Designing a three-helix minibinder against A-type ATP synthase subunit F, one design at a time

The residue that stands out on this target is a tryptophan, the only one in the chain, sitting in a loop near the C-terminal end with two arginines close by. The target is A-type ATP synthase subunit F, part of the central stalk of a rotary enzyme best known from archaea. The binder is a 90-residue minibinder. Nothing here comes from the lab: the structures are predicted, and each better-or-worse call rests on how a structure prediction model rates the interface.

Target sequence: MEIAVLGNEHFVLGFETAGVRNTFVAEKENINKVFEKVMERKDIGILIMDNKDFELLNERLKEKAMTQVQPTVVVLSYDVSAEENLRLMIKRSLGIDVWERRDVNE

Starting binder sequence: SKEEKVKIILKKILFVVKMLRKSKDKEEKRIIVMILRPFLAQLIEVSDKGDPDLKELIRLMVDLFDNVDKGDNDELFDKIEKLIEKMINN

Co-folded model of the target and the binder:
């Protein structure tokens, strides 16, 4: 199973630099068709998309992305605080700061 | 339904955890961990926060994220996969 990325040229280039080899360049005009073809690939386990490109998908394909397990669609935000948001959600929901305990040897 | 959403997210997490387990490339592992964090957040958002299986899964997943680049994690992966499979089938 491999990681794939779908998006504009700049988005895809960032992941190519990090070593992702299955890159799919798409624009507003063809993104629904490209997405549908990638979702049919059996050799792709993870499909990475920008949130802006995900929002361009029609409703049927958005629903497919939410429910299909292979490939698993991952919609990224450009917000670098995603890890902090997870830490805060864990702390609020479970009353534990698991990261702080690990880092400070509590 | 919430139960169906929880099970779909759990199935996605299980699938991606299995991909992480098989990965031999350090940069690929870091990308997969980056991907797992938002899935775990989604799971927490839609799940019963009082579920002891959810609490245990979160603890195991954080341990995995901290240790993914360090030695043999087979026992940790076994615990995580078994717990997720239990949660899916309940």
């Amino acid at each position: 199973m491999e990681i794939a990325v779908l998006g504009n040229e700049h988005f895809v280039l960032g992941f190519e630099t990090a070593g992702v080899r299955n890159t799919f360049v798409a624009e507003k005009e063809n993104i629904n068709k490209v997405f549908e073809k990638v979702m049919e690939r059996k050799d792709i386990g993870i499909l990475i998309m920008d949130n802006k490109d995900f929002e361009l998908l029609n409703e049927r394909l958005k629903e497919k992305a939410m429910t299909q397990v292979q490939p698993t669609v991952v919609v990224l935000s450009y917000d670098v605080s995603a890890e902090e948001n997870l830490r805060l959600m864990i702390k609020r929901s479970l009353g534990i700061d698991v990261w702080e305990r690990r880092d400070v040897n509590e | 339904s919430k139960e169906e959403k929880v099970k779909i997210i759990l199935k996605k997490i299980l699938f991606v955890v299995k991909m992480l387990r098989k990965s031999k490339d350090k940069e690929e592992k870091r990308i997969i961990v980056m991907i797992l964090r938002p899935f775990l957040a989604q799971l927490i958002e839609v799940s019963d926060k009082g579920d002891p299986d959810l609490k245990e899964l979160i603890r195991l997943m954080v341990d995995l994220f901290d240790n993914v680049d360090k030695g043999d994690n087979d026992e940790l992966f076994d615990k995580i996969e078994k717990l997720i499979e239990k949660m899916i089938n309940n």

The tryptophan is W99. Around it the site is mostly greasy: target strand residues I46, I48 and T72 to L76 form the middle, and the helix carrying E83, L86, M89, I90 and L94 forms one side. In the starting model, binder helix 1 uses I8, K12, F15, V16 and M19 to cover target residues from M1 across to T72. Helix 2 lays I31, I35, F39 and I44 over the strands and the target helix, while R37 pairs with target E83. Helix 3 brings I58 to I90 and L94, V62 to V98 and W99, and D63 to a salt bridge with R102. Each design below changes the best one so far, which I call the template, so try to call each result before reading on.

The first design carries R37Q/A41S, both on helix 2. In the template R37 rests on target E83 and L86 and forms a salt bridge with E83, while A41 only grazes L86 and M89. The pair is expected to enhance affinity, and it becomes the new template. Q37 keeps L86 but gives up E83, and S41 sits much as A41 did. Losing a salt bridge should cost something, so the contacts don't explain the gain.

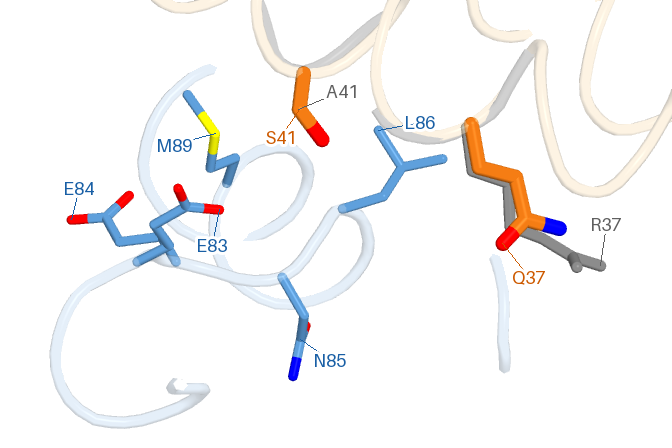
R37Q/A41S in close-up, with the old side chains gray, the new ones orange and target residues including E83, L86 and M89 blue. In every panel, a dashed line is a polar contact in that particular model; the discussion ignores those that don't recur across predictions.

Next comes M19Y/K55Q/V62I. M19, on helix 1, covers target M1, G45 and I46; K55 on helix 3 just reaches L94; V62, also on helix 3, sits against V98 and W99. By the model, this design is less likely to bind, and the template stays. Y19 finds plenty to touch, including a hydrogen bond to the backbone of M1, and Q55 reaches W99. I62, though, moves to L94, and the whole pose shifts. Perhaps the bulkier side chains don't fit the original arrangement, but the three mutations can't be separated.

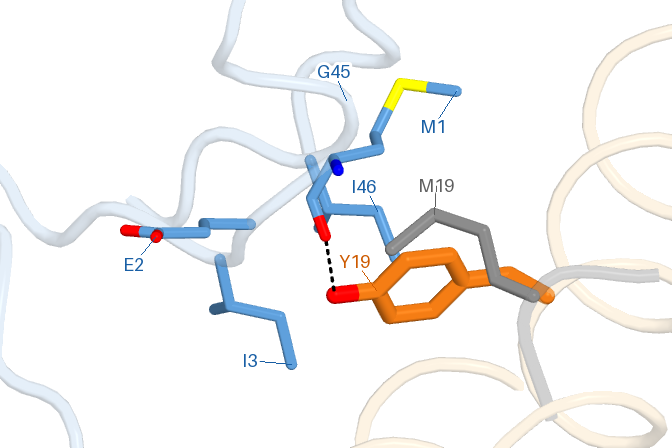
M19Y beside target residues M1, I3 and I46.

M19V/L40K/L54M returns to position 19 with a smaller side chain. L40, on helix 2, rests on target L86, and L54, on helix 3, lightly touches L94. The model expects a large loss of affinity here, so the template is kept. V19 only brushes I46, while K40 and M54 hold nothing on the target. A likely reason is that valine is too short to cover what methionine covers and lysine's charge suits a greasy neighbor like L86 poorly.

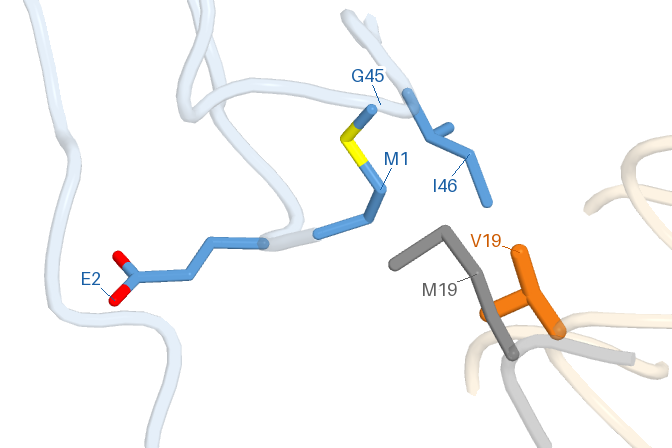
M19V beside target residues M1, G45 and I46.

K12R/V16A goes to the middle of helix 1. K12 makes hydrogen bonds to the backbone of target A65 and M66 and lies along V69 and T72; V16 fills in against I46 and T72. This one is much less likely to bind, by the model, and is dropped. The prediction doesn't settle on a reliable placement, so there are no new contacts to read. Arginine keeps the positive charge, while alanine gives up greasy surface, which may matter next to I46, but the two were not tested apart.

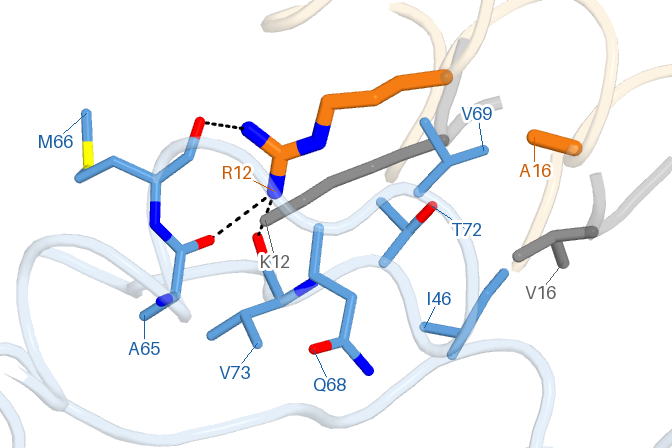
K12R/V16A beside target residues I46, A65, M66, V69 and T72.

E27K/P38I changes two helix 2 positions that do little in the template: E27 just meets target A18, and P38 touches nothing. Affinity is expected to rise strongly, and both mutations carry forward. K27 now lies against A18, and I38 lands on V74 and A82. Nearby, M34 picks up L76 and Q37 picks up A82. The simplest inference is that a greasy isoleucine suits this greasy patch, though how much K27 adds is unknown.

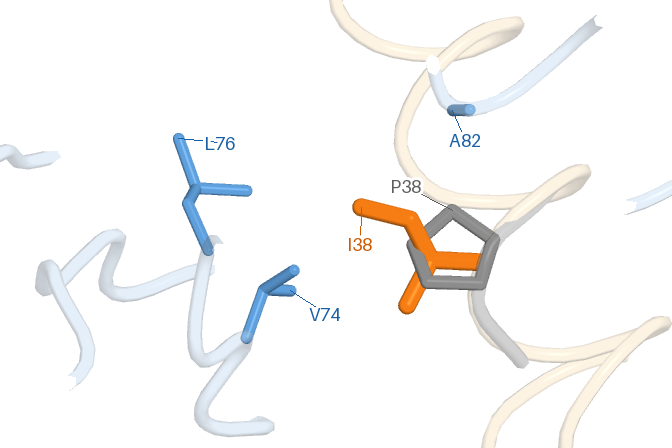
P38I beside target residues V74, L76 and A82.

In I58V/D69P, I58 on helix 3 sits against target I90, and D69, in the loop after that helix, is clear of the target. Predicted affinity hardly moves, so the template stays as it is. V58 still covers I90 and also meets L94, P69 remains off the target, and M34 lets go of L76. Valine is smaller than isoleucine but just as greasy, which probably explains why it is tolerated.

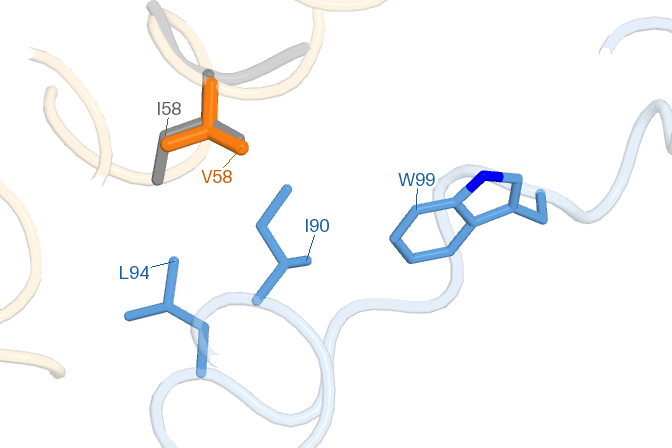
I58V beside target residues I90, L94 and W99.

E28D/D66K pairs a helix 2 position that only skims target I3 with a helix 3 position that touches nothing. The model sees no real difference in binding, and the template is unchanged. That is surprising given the contacts: K66 forms a salt bridge with target D103, a hydrogen bond to the backbone of W99 and contact with R102, and D28 settles on I3. Against that, I31 loses A18 and M34 loses L76, which may offset the gains.

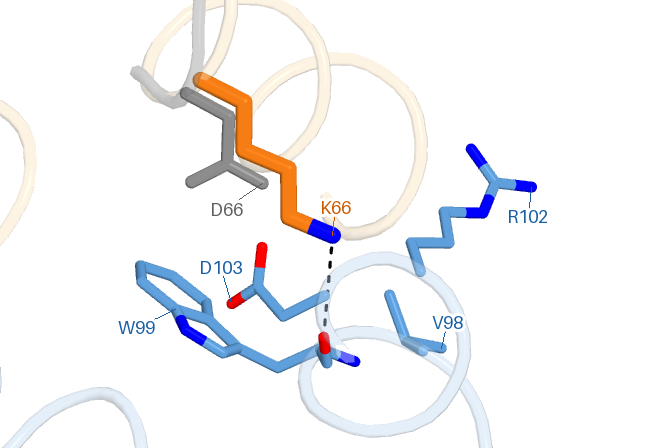
D66K beside target residues V98, W99, R102 and D103.

K27R/I31P works at the start of helix 2, where K27 lies on target A18 and I31 covers I3 and A18. The design is much less likely to bind, by the model, and is set aside. R27 holds nothing, P31 only brushes I3, and contacts farther along, from M34 and K49, are lost too. Proline fits poorly inside a helix, which is the likelier problem, since arginine keeps lysine's charge.

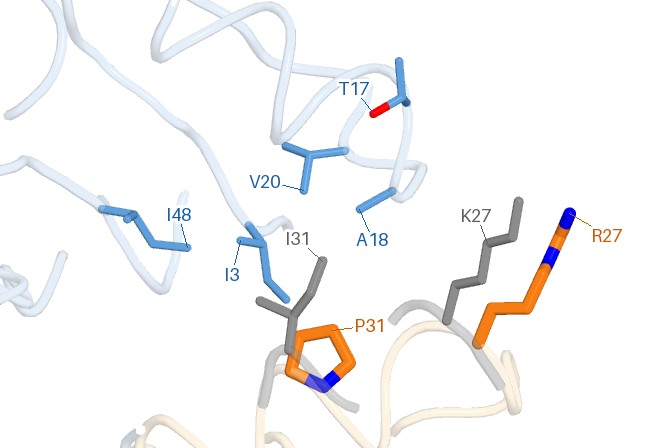
K27R/I31P beside target residues I3, T17 and A18.

K12T/Q37Y takes on two well-connected residues. K12 still holds the backbone of target A65 and M66 and covers V69 and T72. Q37 now rests on A82, E83 and L86, with a hydrogen bond to the backbone of E83. A large drop in affinity is expected, and neither mutation is kept. No dependable pose comes out, so the new contacts are unknown. Threonine is much shorter than lysine and has no charge, so it probably can't replace K12's reach; the tyrosine may hurt as well.

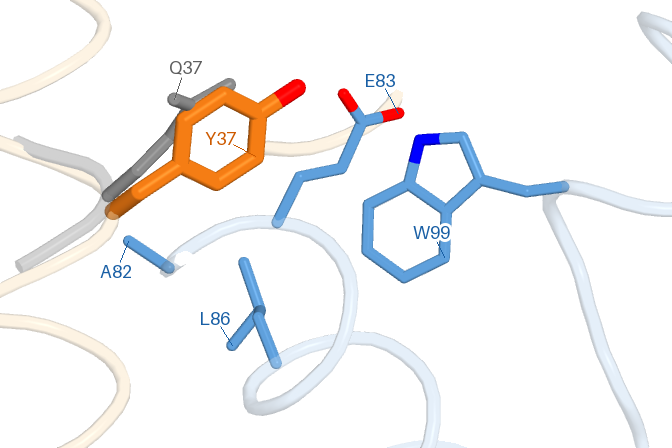
Q37Y beside target residues A82, E83 and L86.

I38L/L40A/I44M edits three greasy helix 2 positions. I38 covers target V74 and A82, L40 covers L86, and I44 covers M89. Taken together, they are expected to leave affinity about where it was, so the template carries on unchanged. L38 keeps A82 but not V74, A40 and M44 lose their contacts, and Q37 lets go of A82 and the E83 backbone, while V16 regains T72. With that much contact lost, a steady result isn't explained by the contacts.

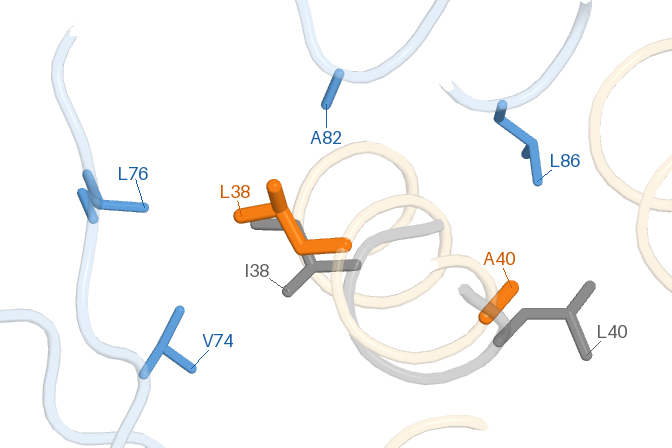
I38L/L40A beside target residues V74, A82 and L86.

K11E/I35Y pairs a charge swap on helix 1, where K11 rests on target V69, with a larger side chain in the middle of helix 2, where I35 sits against I46, I48 and V74. By the model this design is far less likely to bind, and the template holds. The pose can't be trusted, so nothing can be said about what E11 or Y35 touches. Tyrosine is bulkier and more polar than isoleucine, a poor match for those greasy strands.

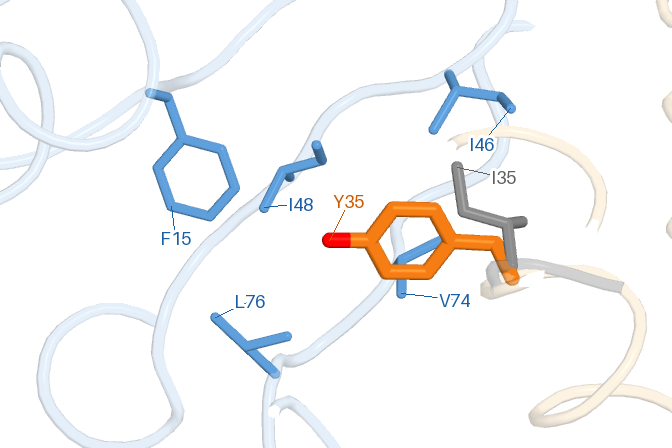
I35Y beside target residues I46, I48 and V74.

I8A/I35N/K49F tries position 35 again. I8, on helix 1, rests on target T67, I35 has the same strand contacts as before, and K49, in the loop after helix 2, lies against S93 and L94. Affinity is expected to fall sharply, and the template survives. Again the model gives no placement worth reading. Asparagine puts a polar group against I46, I48 and V74, which is a plausible cause, but the other two mutations could share the blame.

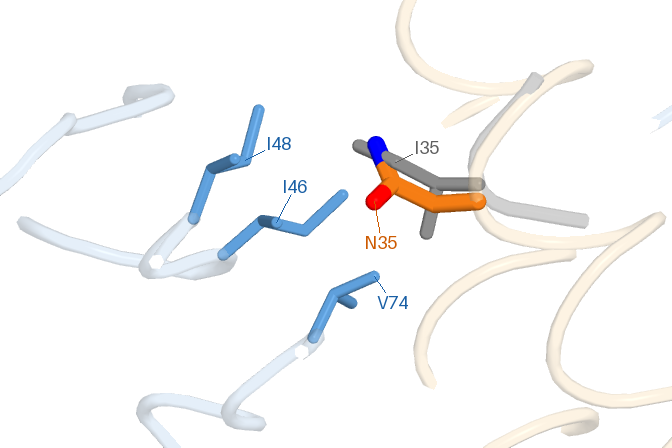
I35N beside target residues I46, I48 and V74.

K27F/R59K swaps the lysine on target A18 for an aromatic ring and makes a like-for-like change at R59, a helix 3 residue that touches nothing. The result is expected to reduce affinity, so K27 and R59 stay. F27 still sits on A18, and K59 is as idle as R59 was, but I31 loses A18 and I32 loses I3. The ring's bulk may disturb those neighbors, though the model doesn't isolate it.

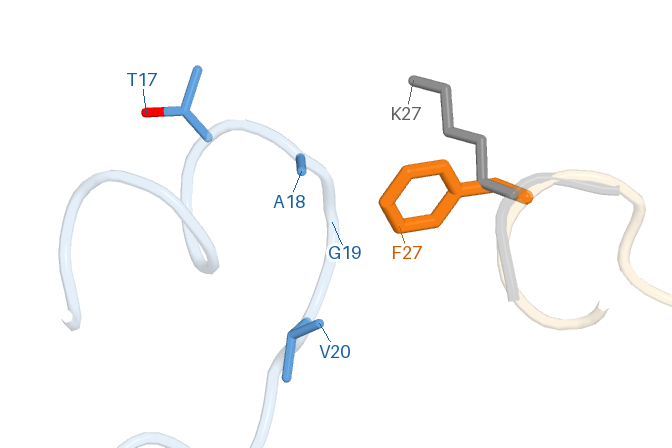
K27F beside target residues T17, A18 and V20.

Q37K/S41L/I58W spans helices 2 and 3. Q37 has its contacts with target A82, E83 and L86, S41 only skims N85, L86 and M89, and I58 sits on I90. Binding is about as likely as before, by the model, and the template is not replaced. K37 and L41 both rest on L86, and W58 covers I90 and reaches W99, but M34, I38 and L40 each lose a contact. Large greasy or aromatic side chains seem tolerated at 41 and 58, with gains and losses roughly balancing.

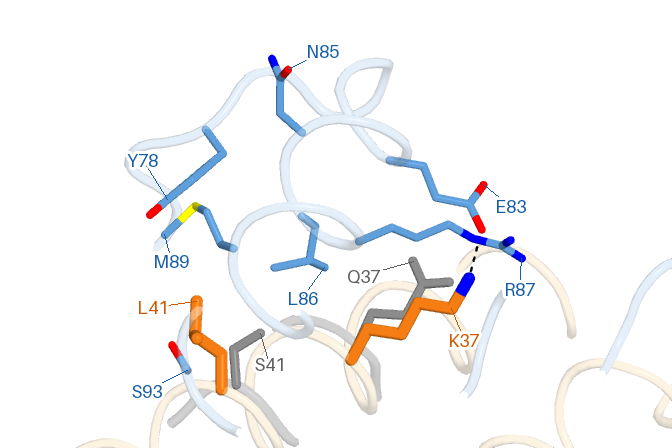
Q37K/S41L beside target residues E83, N85, L86 and M89.

E28Y/Q37I/V62A puts greasy isoleucine where Q37 touches target A82 and E83 as well as L86. E28 only skims I3, and V62 is lightly against I90. The model now calls the design much less likely to bind, and the template remains. I37 covers L86 and I90 but loses the hydrogen bond to the E83 backbone, Y28 settles on I3, A62 touches nothing, and the pose shifts. Isoleucine can't make that side-chain hydrogen bond, which may be part of the cost.

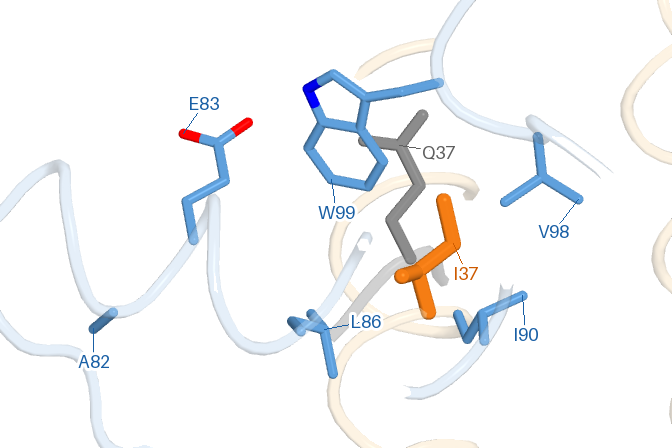
Q37I beside target residues A82, E83, L86 and I90.

I35A/R59Y/D66K trims I35, which still covers target I46, I48 and V74, and changes two helix 3 residues, R59 and D66, that touch nothing. This design is more likely to bind, by the model, and all three mutations join the template. A35 keeps only V74, but Y59 lands on I96 and V98, and K66 hydrogen-bonds to the backbone of V98 and rests on W99. An aromatic ring on greasy I96 and V98 is a sensible source of the gain, though none of the three is tested alone.

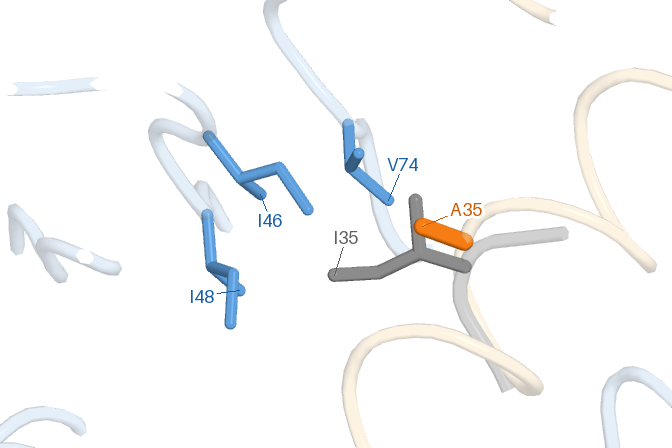
I35A beside target residues I46, I48 and V74.

K27R/F39R brings arginine to two helix 2 positions. K27 lies on target A18, and F39 covers T72 and V74. It is expected to reduce affinity, so the template keeps K27 and F39. The new contacts look respectable: R27 stays on A18 and hydrogen-bonds to the backbone of T17, while R39 hydrogen-bonds to T72 and to the backbone of V73. Still, a charged side chain replaces a greasy ring beside V74, and those hydrogen bonds may not make up for it.

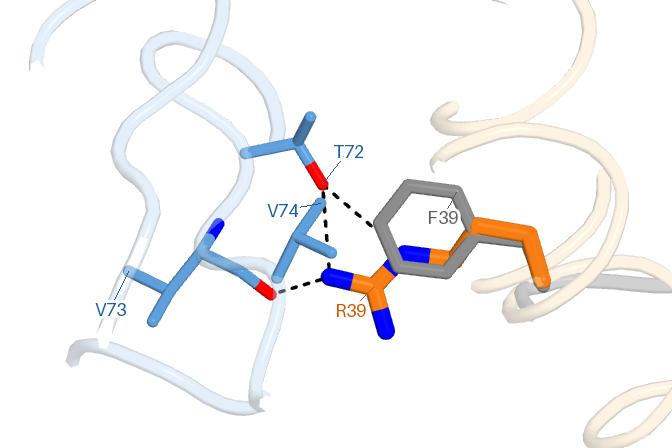
F39R beside target residues T72, V73 and V74.

The best design overall is therefore the template that carries R37Q/A41S, E27K/P38I and I35A/R59Y/D66K together. By the model it is much more likely to bind than the starting design, and its pose is predicted with confidence.

Final binder sequence: SKEEKVKIILKKILFVVKMLRKSKDKKEKRIIVMALQIFLSQLIEVSDKGDPDLKELIYLMVDLFKNVDKGDNDELFDKIEKLIEKMINN

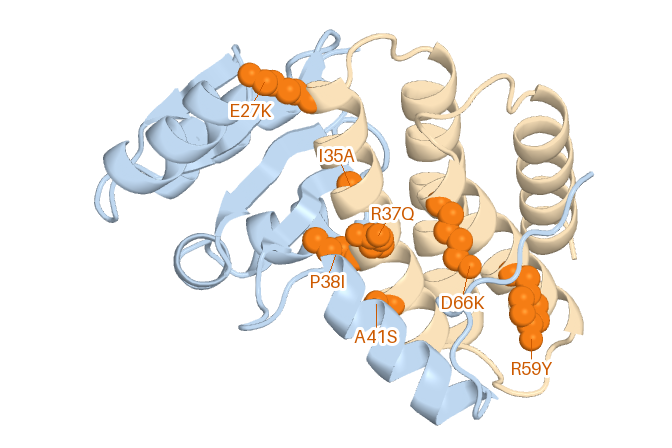
The whole final complex, with the target in pale blue, the binder in pale orange and the side chains that differ from the start as orange spheres.

What does this target want from a binder? The predictions favor a helix 1 that keeps lysine at 12, for the backbone of A65 and M66, and methionine at 19, long enough to cover M1, G45 and I46. Both replacements at each position come out worse, though always alongside other mutations. On helix 2 they favor greasy side chains at 38 and 39, over the strand around V74, and a small nonpolar one at 35, where tyrosine and asparagine both appear in much weaker designs. Position 37, by E83 and L86, seems to want a long polar side chain: glutamine is kept and lysine is tolerated, while the designs with tyrosine and isoleucine fall far behind. Near A18, lysine at 27 is the safest choice seen. On helix 3, valine at 62 is worth keeping, position 58 accepts several greasy side chains, and tyrosine at 59 with lysine at 66 gives good cover for I96, V98 and W99. What to avoid is proline inside helix 2 and charge against the greasy strands or L86. Since every design combines mutations, treat each of these as a lead to test singly, not a settled rule.